User: What is the target, and where does the binder sit?

Reply: It is an SMI1/KNR4 family protein from Actinotalea, possibly a single domain. The site combines charged helical surfaces, strands and two prominent loops, one rich in glycine and aspartate, the other partly hydrophobic.

User: Here is the target: MTAPGAARMAEVERTLGVSLPEPVRALYRVSDGWYSAAGEWFVIWPLRRLVEGNQDAWELGLPRNLLAFGDDGTGDPFCVDLDDSTDVVVRWNWIDLEVEPQGSVAAFRDEWLR

And the starting antibody Fv: VH: QVQLQESGPGLVKPSETLSLTCTVSGGSISEGGYLWGWIRQPPGKGLEWIGSIFQFERTYYNPSLKSRVTISVDTSKNQFSLKMNSMTAADTAVYYCARAKVREVDDDTPRHETYLDYWGQGTLVTVSS VL: QSALTQPPSVSGAPGQRVAISCTGSSALIRGVDYFHWYQQLPRTAPKLLIYGNSKRASGVPDRFSGSQSGTSASLVITGLQPEDEADYFCQSRPRFGPQQVFGTGTKVTVL

A model of the two together, with the target as the first chain:
Amino acid sequence: MTAPGAARMAEVERTLGVSLPEPVRALYRVSDGWYSAAGEWFVIWPLRRLVEGNQDAWELGLPRNLLAFGDDGTGDPFCVDLDDSTDVVVRWNWIDLEVEPQGSVAAFRDEWLR
Amino acid sequence: QVQLQESGPGLVKPSETLSLTCTVSGGSISEGGYLWGWIRQPPGKGLEWIGSIFQFERTYYNPSLKSRVTISVDTSKNQFSLKMNSMTAADTAVYYCARAKVREVDDDTPRHETYLDYWGQGTLVTVSS
Amino acid sequence: QSALTQPPSVSGAPGQRVAISCTGSSALIRGVDYFHWYQQLPRTAPKLLIYGNSKRASGVPDRFSGSQSGTSASLVITGLQPEDEADYFCQSRPRFGPQQVFGTGTKVTVL
Repeated sequence: MTAPGAARMAEVERTLGVSLPEPVRALYRVSDGWYSAAGEWFVIWPLRRLVEGNQDAWELGLPRNLLAFGDDGTGDPFCVDLDDSTDVVVRWNWIDLEVEPQGSVAAFRDEWLR
Repeated sequence: QVQLQESGPGLVKPSETLSLTCTVSGGSISEGGYLWGWIRQPPGKGLEWIGSIFQFERTYYNPSLKSRVTISVDTSKNQFSLKMNSMTAADTAVYYCARAKVREVDDDTPRHETYLDYWGQGTLVTVSS
Repeated sequence: QSALTQPPSVSGAPGQRVAISCTGSSALIRGVDYFHWYQQLPRTAPKLLIYGNSKRASGVPDRFSGSQSGTSASLVITGLQPEDEADYFCQSRPRFGPQQVFGTGTKVTVL
């Protein structure tokens, strides 16, 4: 991660009052966001989107322990649970209001970042 | 040019299952970045979203219909389908298949334009006792 | 009520301007995304007219324009033509999630 990227991540953490788990930090060391090759959206949000993305989602009912870092193209976010093991990715289902497991961060990467 | 065509029966008996198929031509249903969905319109009335499938991974249904709707895909035939159980007279409508473009807007928040860029011609389904 | 509300009808003479409003319920207002508009000619399927609040679909004349102000959207037709007589639907979705919400529809009559 470049020095500007590290400073931006620290600002995100300060503003949200969270600590990004190491598996999530590792995703951002590869790239500041990940744009879908198959579609026209960010599977992993650039760091500039994390603050408002999470503040808006929490206000609209995303559980506060979930930190969103991307979405599936429909706006259902990929999250980690800050109160639990942080190497597991879940997806929040806005229609059913449910958490859907997506596996480890590595499994998520293999499925979604191709 | 992408084209969508609905096929299936025009008449369904009450309590039975509606089965419709949408055939896609001029493009591939396997192409990413699209939702493939079903919308209905009762005669003389407005449009109601039934449900959609995204990238063969996940289906999304209108909560009011979810208990009786199933959407599926057959990539080998370039088709997707709707099944709706327990049909009643209130389900009489023109049924459309459609494609929605998923497109991100360039701003500081995660927002998408999700708009229906191609529609089938529609098929009237009458539920008659 | 979870629909987007539109006036049932509007009318105008050829050459005039008509406007169609599209307003979310209070439950939708905080979390709706962009608005899109569809034209439905008699006995035909809807066709995309405006997307992303204000962008015209391919082949749509520039007399059609869209805008958003706060929690409402507007479709404006200037220089009204007889072929513009149709039903017009707005569409949006919740700020998050894949649910699709259509407006109640507006019949435009050309006098």

How should I read the trials?

Reply: All structures and binding outcomes are computed predictions, not laboratory measurements. Each trial is compared with the template, the best design so far. H: and L: mark the binder's heavy and light chains, target residues have no prefix, and numbering is sequential along each chain.

User: Would the L:F96R/L:Q99G variant lose its grip on the target?

Reply: No, its grip is predicted to tighten, and it becomes the template. In CDR-L3, L:Phe96 lies against Asp56, Ala57, Leu60 and Trp94, while the arginine keeps only Leu60. Removing the L:Gln99 side chain gives up most of its contact with Ile95. A positive charge near Asp56 may help, or glycine may let the loop settle, but neither change is tested separately.

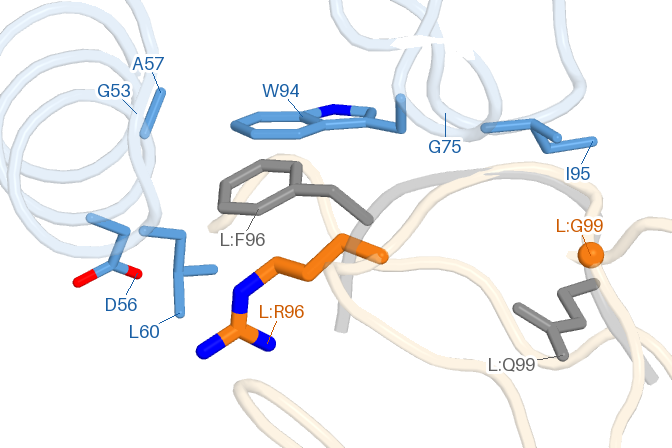
L:F96R/L:Q99G near Asp56, Leu60, Trp94 and Ile95, with old side chains gray, new ones orange and target residues blue. Each close-up shows one of several predicted models, with close polar atoms joined by dashes; only those that persist from model to model count as bonds in the text.

User: What is the expected effect of H:D106E/L:R96E?

Reply: It is expected to diminish binding sharply. In CDR-H3, H:Asp106 has a backbone hydrogen bond with Arg49, whereas the glutamate finds no lasting partner. L:Glu96 keeps Leu60 and adds packing and a backbone hydrogen bond with Trp94. Repulsion from nearby Asp56 may outweigh those additions, though either change could be responsible.

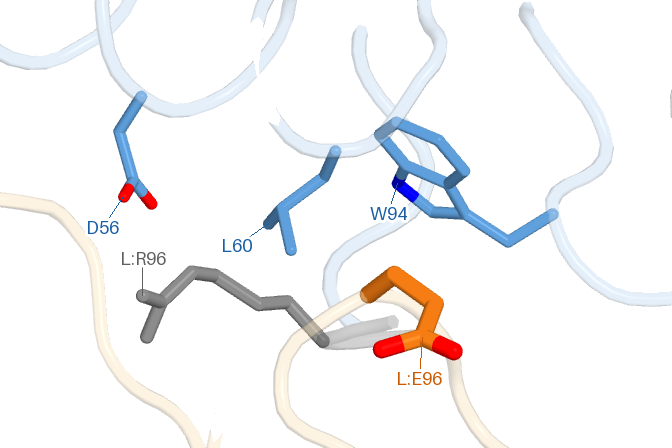
L:R96E with Asp56, Leu60 and Trp94.

User: Say whether H:P110M raises binding.

Reply: It doesn't; it lowers predicted binding. Methionine touches Trp45, Arg49 and Gly53 just as proline does, but its CDR-H3 neighbours lose backbone hydrogen bonds with Arg48 and Arg49 and packing against Glu52. Proline's rigid ring may hold the loop in a shape that suits this helical surface.

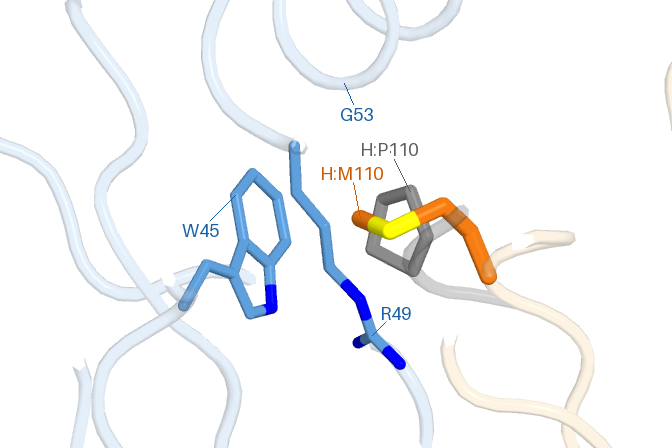
H:P110M with Trp45, Arg49 and Gly53.

User: Is it true that H:H112Y would leave binding unaffected?

Reply: No, binding is predicted to rise, and this change joins the template. The CDR-H3 histidine hydrogen bonds to Asp71 and touches Trp41 and Gly73. Tyrosine gives up Trp41 but keeps the bond and lies along Asp71, Gly73, Thr74 and Gly75. Glycines leave the backbone accessible, which probably suits a broader ring with a polar tip.

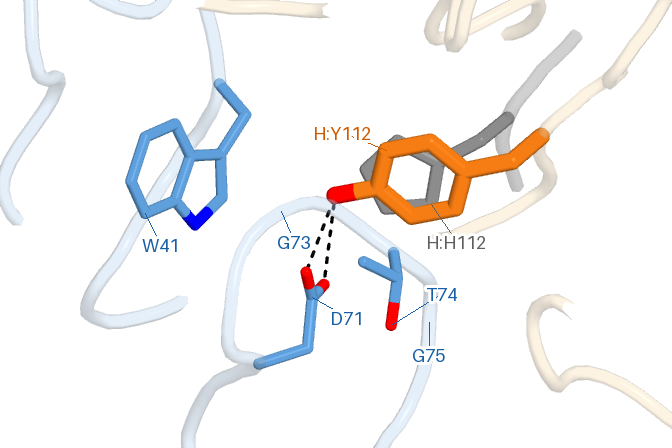
H:H112Y with Trp41, Asp71 and Gly73 to Gly75.

User: Is binding lost with H:D108S/L:G97L?

Reply: Yes, modelled binding declines steeply. Serine cannot keep the salt bridge from H:Asp108 in CDR-H3 to Arg48. In CDR-L3, L:Gly97 skims Thr74, Asp76 and Trp94, while leucine only grazes Ile95. The framework residues H:Trp49 and H:Pro63 also come off Ile95, suggesting a wider shift that this pair cannot assign to either change.

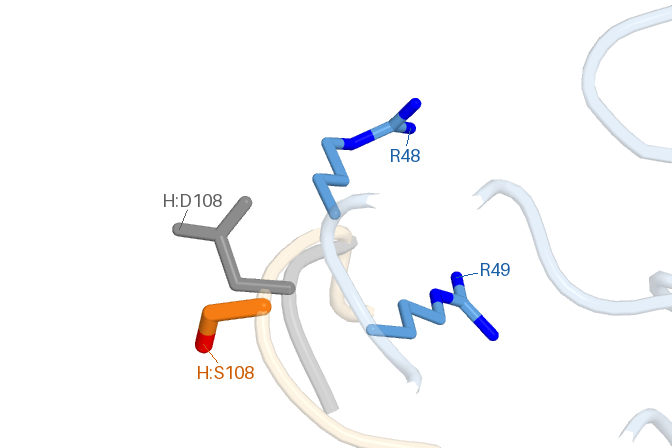
H:D108S with Arg48 and Arg49.

User: Would H:T109R loosen the binder's grip?

Reply: No, its predicted grip stays about the same, so the template stands. This CDR-H3 threonine rests against Glu52, and arginine keeps that contact while adding salt bridges to Glu52 and Asp56. The new pairs may only just repay the cost of stripping water from the charges and ordering a long side chain.

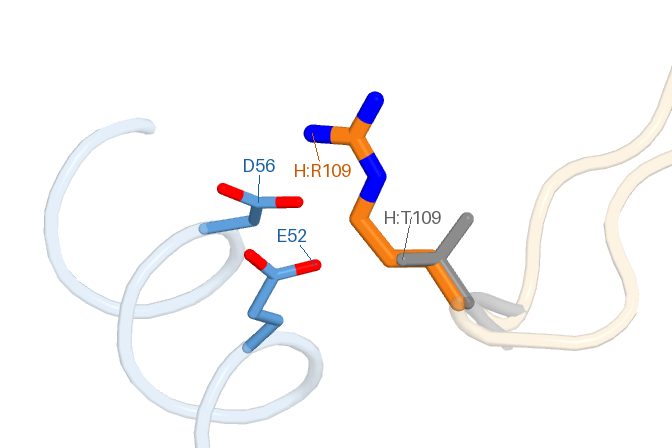
H:T109R with Glu52 and Asp56.

User: Briefly, what should H:D107E/H:D108Y do to binding?

Reply: It is expected to have no real effect. H:Asp107 has backbone hydrogen bonds with Arg48 and Arg49; glutamate keeps the latter and forms a salt bridge to Arg48. Next door, tyrosine loses the aspartate's bridge to Arg48 and makes only glancing contact. One acid may simply stand in for the other.

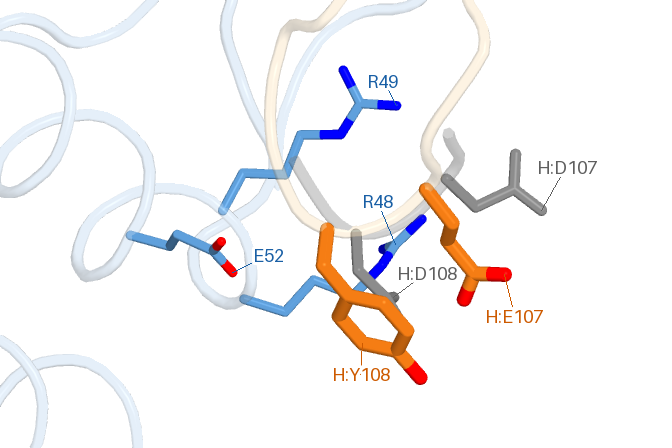
H:D107E/H:D108Y with Arg48, Arg49 and Glu52.

User: Tell me whether H:Y112W raises binding.

Reply: It doesn't; computed binding falls. Tryptophan covers the same residues as tyrosine and reaches Trp41 too, but loses the hydrogen bond to Asp71. Histidine and tyrosine both make that bond, so this position seems to favor broad packing combined with a well-placed polar group.

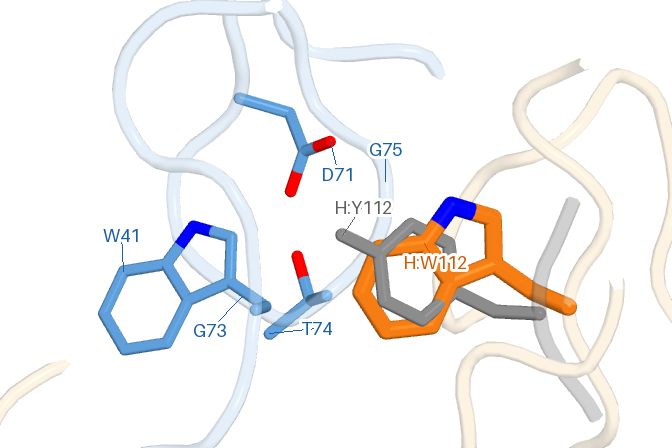
H:Y112W with Trp41, Asp71 and Gly73 to Gly75.

User: Would L:G97N leave binding as it is?

Reply: No, predicted binding drops a long way. Asparagine turns glycine's faint contact with Trp94 into real packing, but L:Arg95 loses Trp94, H:Tyr112 loses Thr74 and H:Pro110 loses Gly53. The loop may need glycine's small size or backbone freedom to seat the surrounding residues.

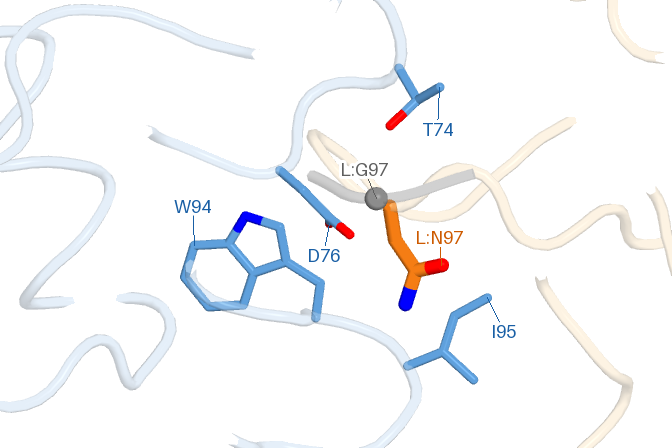
L:G97N with Thr74, Asp76, Trp94 and Ile95.

User: Does L:R30K cost any binding?

Reply: No, it is predicted to be preserved. The CDR-L1 arginine forms a salt bridge with Glu59 and a hydrogen bond to its backbone. Lysine keeps the hydrogen bond and trades the bridge for contact with Leu60, apparently an even exchange. The template keeps arginine.

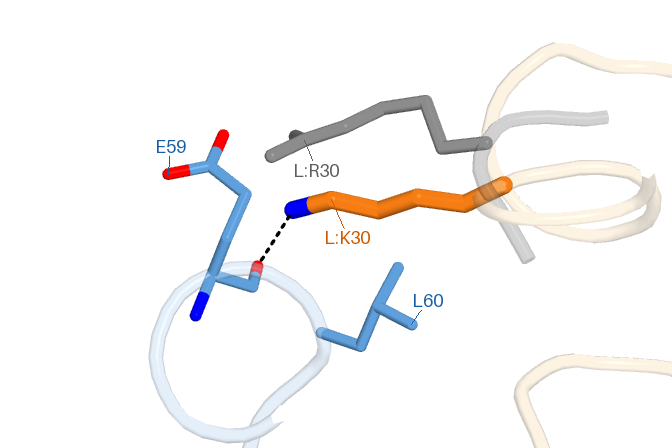
L:R30K with Glu59 and Leu60.

User: If H:D108E/L:G97D were made, would it lose grip?

Reply: Yes, its modelled grip loosens greatly. H:Glu108 retains the charge but not the salt bridge to Arg48, and L:Asp97 only brushes Thr74 and Ile95. An acid where glycine sits close to Asp76 could be unwelcome, though the earlier neutral replacements suggest that losing glycine is itself the problem.

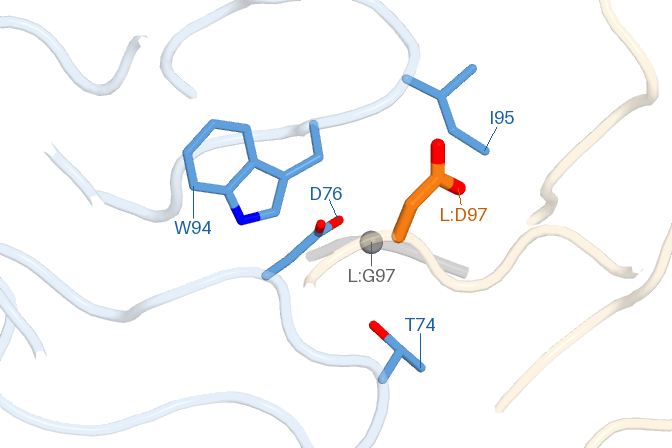
L:G97D with Thr74, Asp76, Trp94 and Ile95.

User: What effect is expected from H:F54G/L:R95M?

Reply: Essentially none is expected. Glycine removes the CDR-H2 ring that rests on Gly73 and Thr74, and H:Tyr60 loses its hydrogen bond to Asp72. In CDR-L3, methionine keeps arginine's contact with Trp94 but not with the target's Leu97. Either these contacts matter little or the changes offset each other.

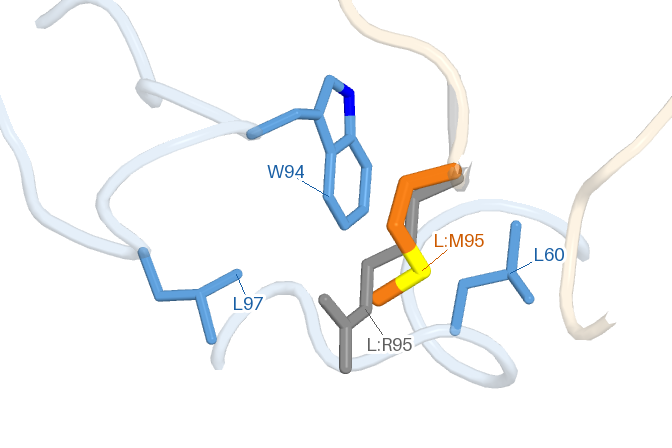
L:R95M with the target's Leu60, Trp94 and Leu97.

User: Say whether H:F54Y strengthens binding.

Reply: It doesn't; predicted binding is flat. Phenylalanine touches Gly73 and Thr74, while tyrosine touches only Thr74 and gains no hydrogen bond to the target. Together with the glycine variant, this suggests a tolerant position.

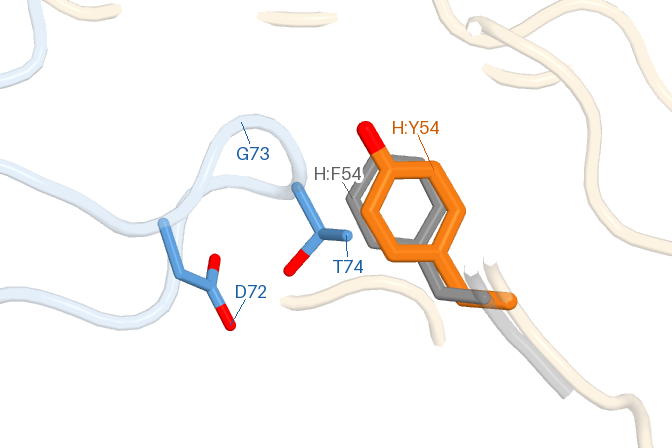
H:F54Y with Asp72, Gly73 and Thr74.

User: Is it true that H:P110H/H:Y112L makes no difference?

Reply: No, binding is predicted to drop. Histidine gives up proline's packing against Trp45 and Gly53 and hardly reaches Arg49. Leucine keeps only Thr74 of tyrosine's partners and cannot hydrogen bond to Asp71. Both losses fit the earlier single changes at these positions, but their shares are unknown.

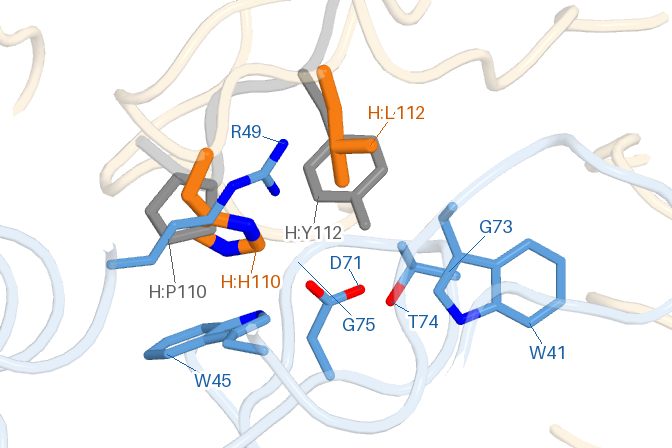
H:P110H/H:Y112L with Trp45, Arg49, Asp71 and Thr74.

User: Is binding lost with H:D108Q?

Reply: No, computed binding holds. Glutamine gives up the salt bridge to Arg48 and only skims Arg48, Arg49 and Glu52. No other contact appears in compensation, so the bridge looks dispensable.

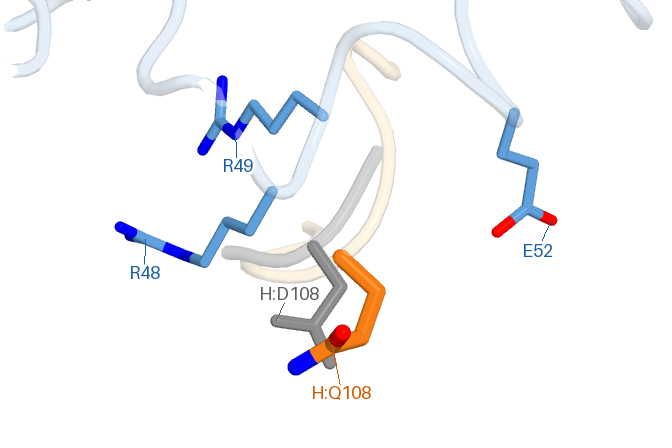
H:D108Q with Arg48, Arg49 and Glu52.

User: Would L:G97L alone weaken the grip?

Reply: Yes, the predicted grip loosens greatly. Glycine's light contacts with Thr74, Asp76 and Trp94 vanish, and leucine makes no stable ones. H:Trp49 also leaves Ile95, and H:Tyr112 leaves Thr74. This change is enough to account for the earlier H:D108S/L:G97L result, probably because a side chain here disturbs how the binder sits.

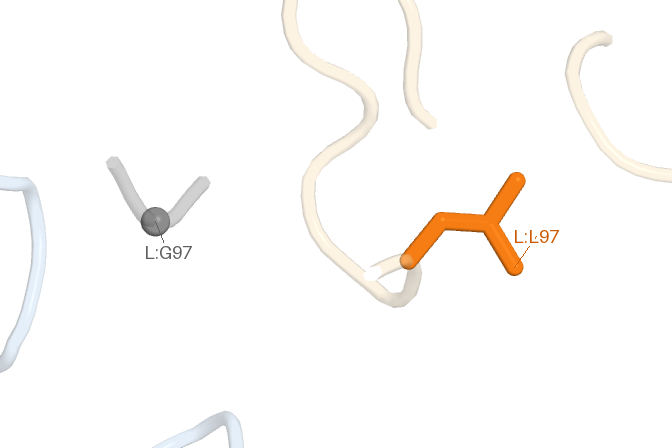
L:G97L, with the old binder laid onto the new pose and no target residue close enough to draw.

User: What is the expected effect of H:R58E/L:R96F?

Reply: It is expected to diminish binding severely. In CDR-H2, H:Arg58 pairs with Glu100 despite lying against the like-charged Arg91; glutamate pairs with Arg91 instead. L:Arg96, which forms a salt bridge to Asp56 in the current template, reverts to a phenylalanine lying against Asp56, Ala57, Leu60 and Trp94. Losing two positive charges at a largely acidic site may explain the drop, but their effects are not separated.

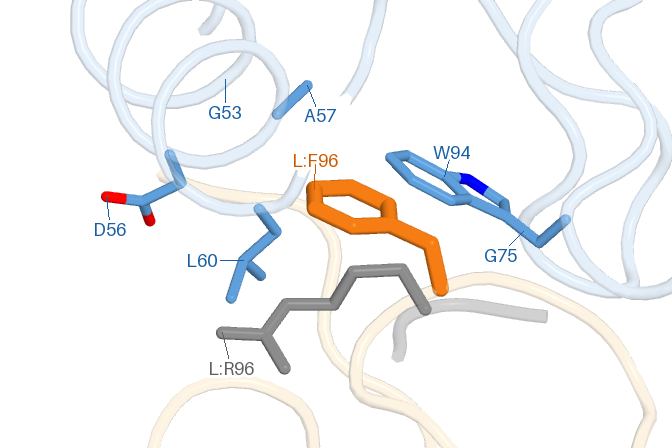
L:R96F with Asp56, Ala57, Leu60 and Trp94.

User: Which design is best overall?

Reply: The template carrying H:H112Y/L:F96R/L:Q99G. It is predicted to bind better than the start, with a confidently modelled interface.

Its sequence is: VH: QVQLQESGPGLVKPSETLSLTCTVSGGSISEGGYLWGWIRQPPGKGLEWIGSIFQFERTYYNPSLKSRVTISVDTSKNQFSLKMNSMTAADTAVYYCARAKVREVDDDTPRYETYLDYWGQGTLVTVSS VL: QSALTQPPSVSGAPGQRVAISCTGSSALIRGVDYFHWYQQLPRTAPKLLIYGNSKRASGVPDRFSGSQSGTSASLVITGLQPEDEADYFCQSRPRRGPGQVFGTGTKVTVL

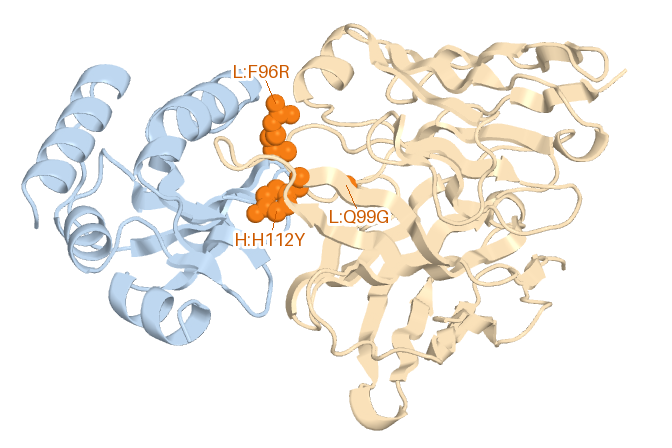
The final complex, with the target pale blue, the binder pale orange and the side chains that differ from the start as orange spheres.

User: What does this target want from a binder?

Reply: The predictions favor a ring with a hydrogen-bonding tip, as in H:Tyr112, against Asp71 to Gly75. They also favor two residues that probably shape their loops, rigid H:Pro110 by Trp45 and Gly53, and above all L:Gly97. L:Arg96 near Asp56 is favored in combination with L:Gly99, and H:Arg58 near Glu100 seems worth keeping, though that evidence comes from paired changes. H:Trp49, H:Tyr60, H:Pro63 and L:Pro98 gather around Ile95 but are untested.

The predictions argue against a side chain replacing L:Gly97, against giving up the Asp71 hydrogen bond and, less certainly, against acids replacing H:Arg58 or L:Arg96. H:Phe54, H:Asp108, H:Thr109 and L:Arg30 tolerate the single changes tried. Adding a salt bridge there need not improve predicted binding, so loop fit appears to come first.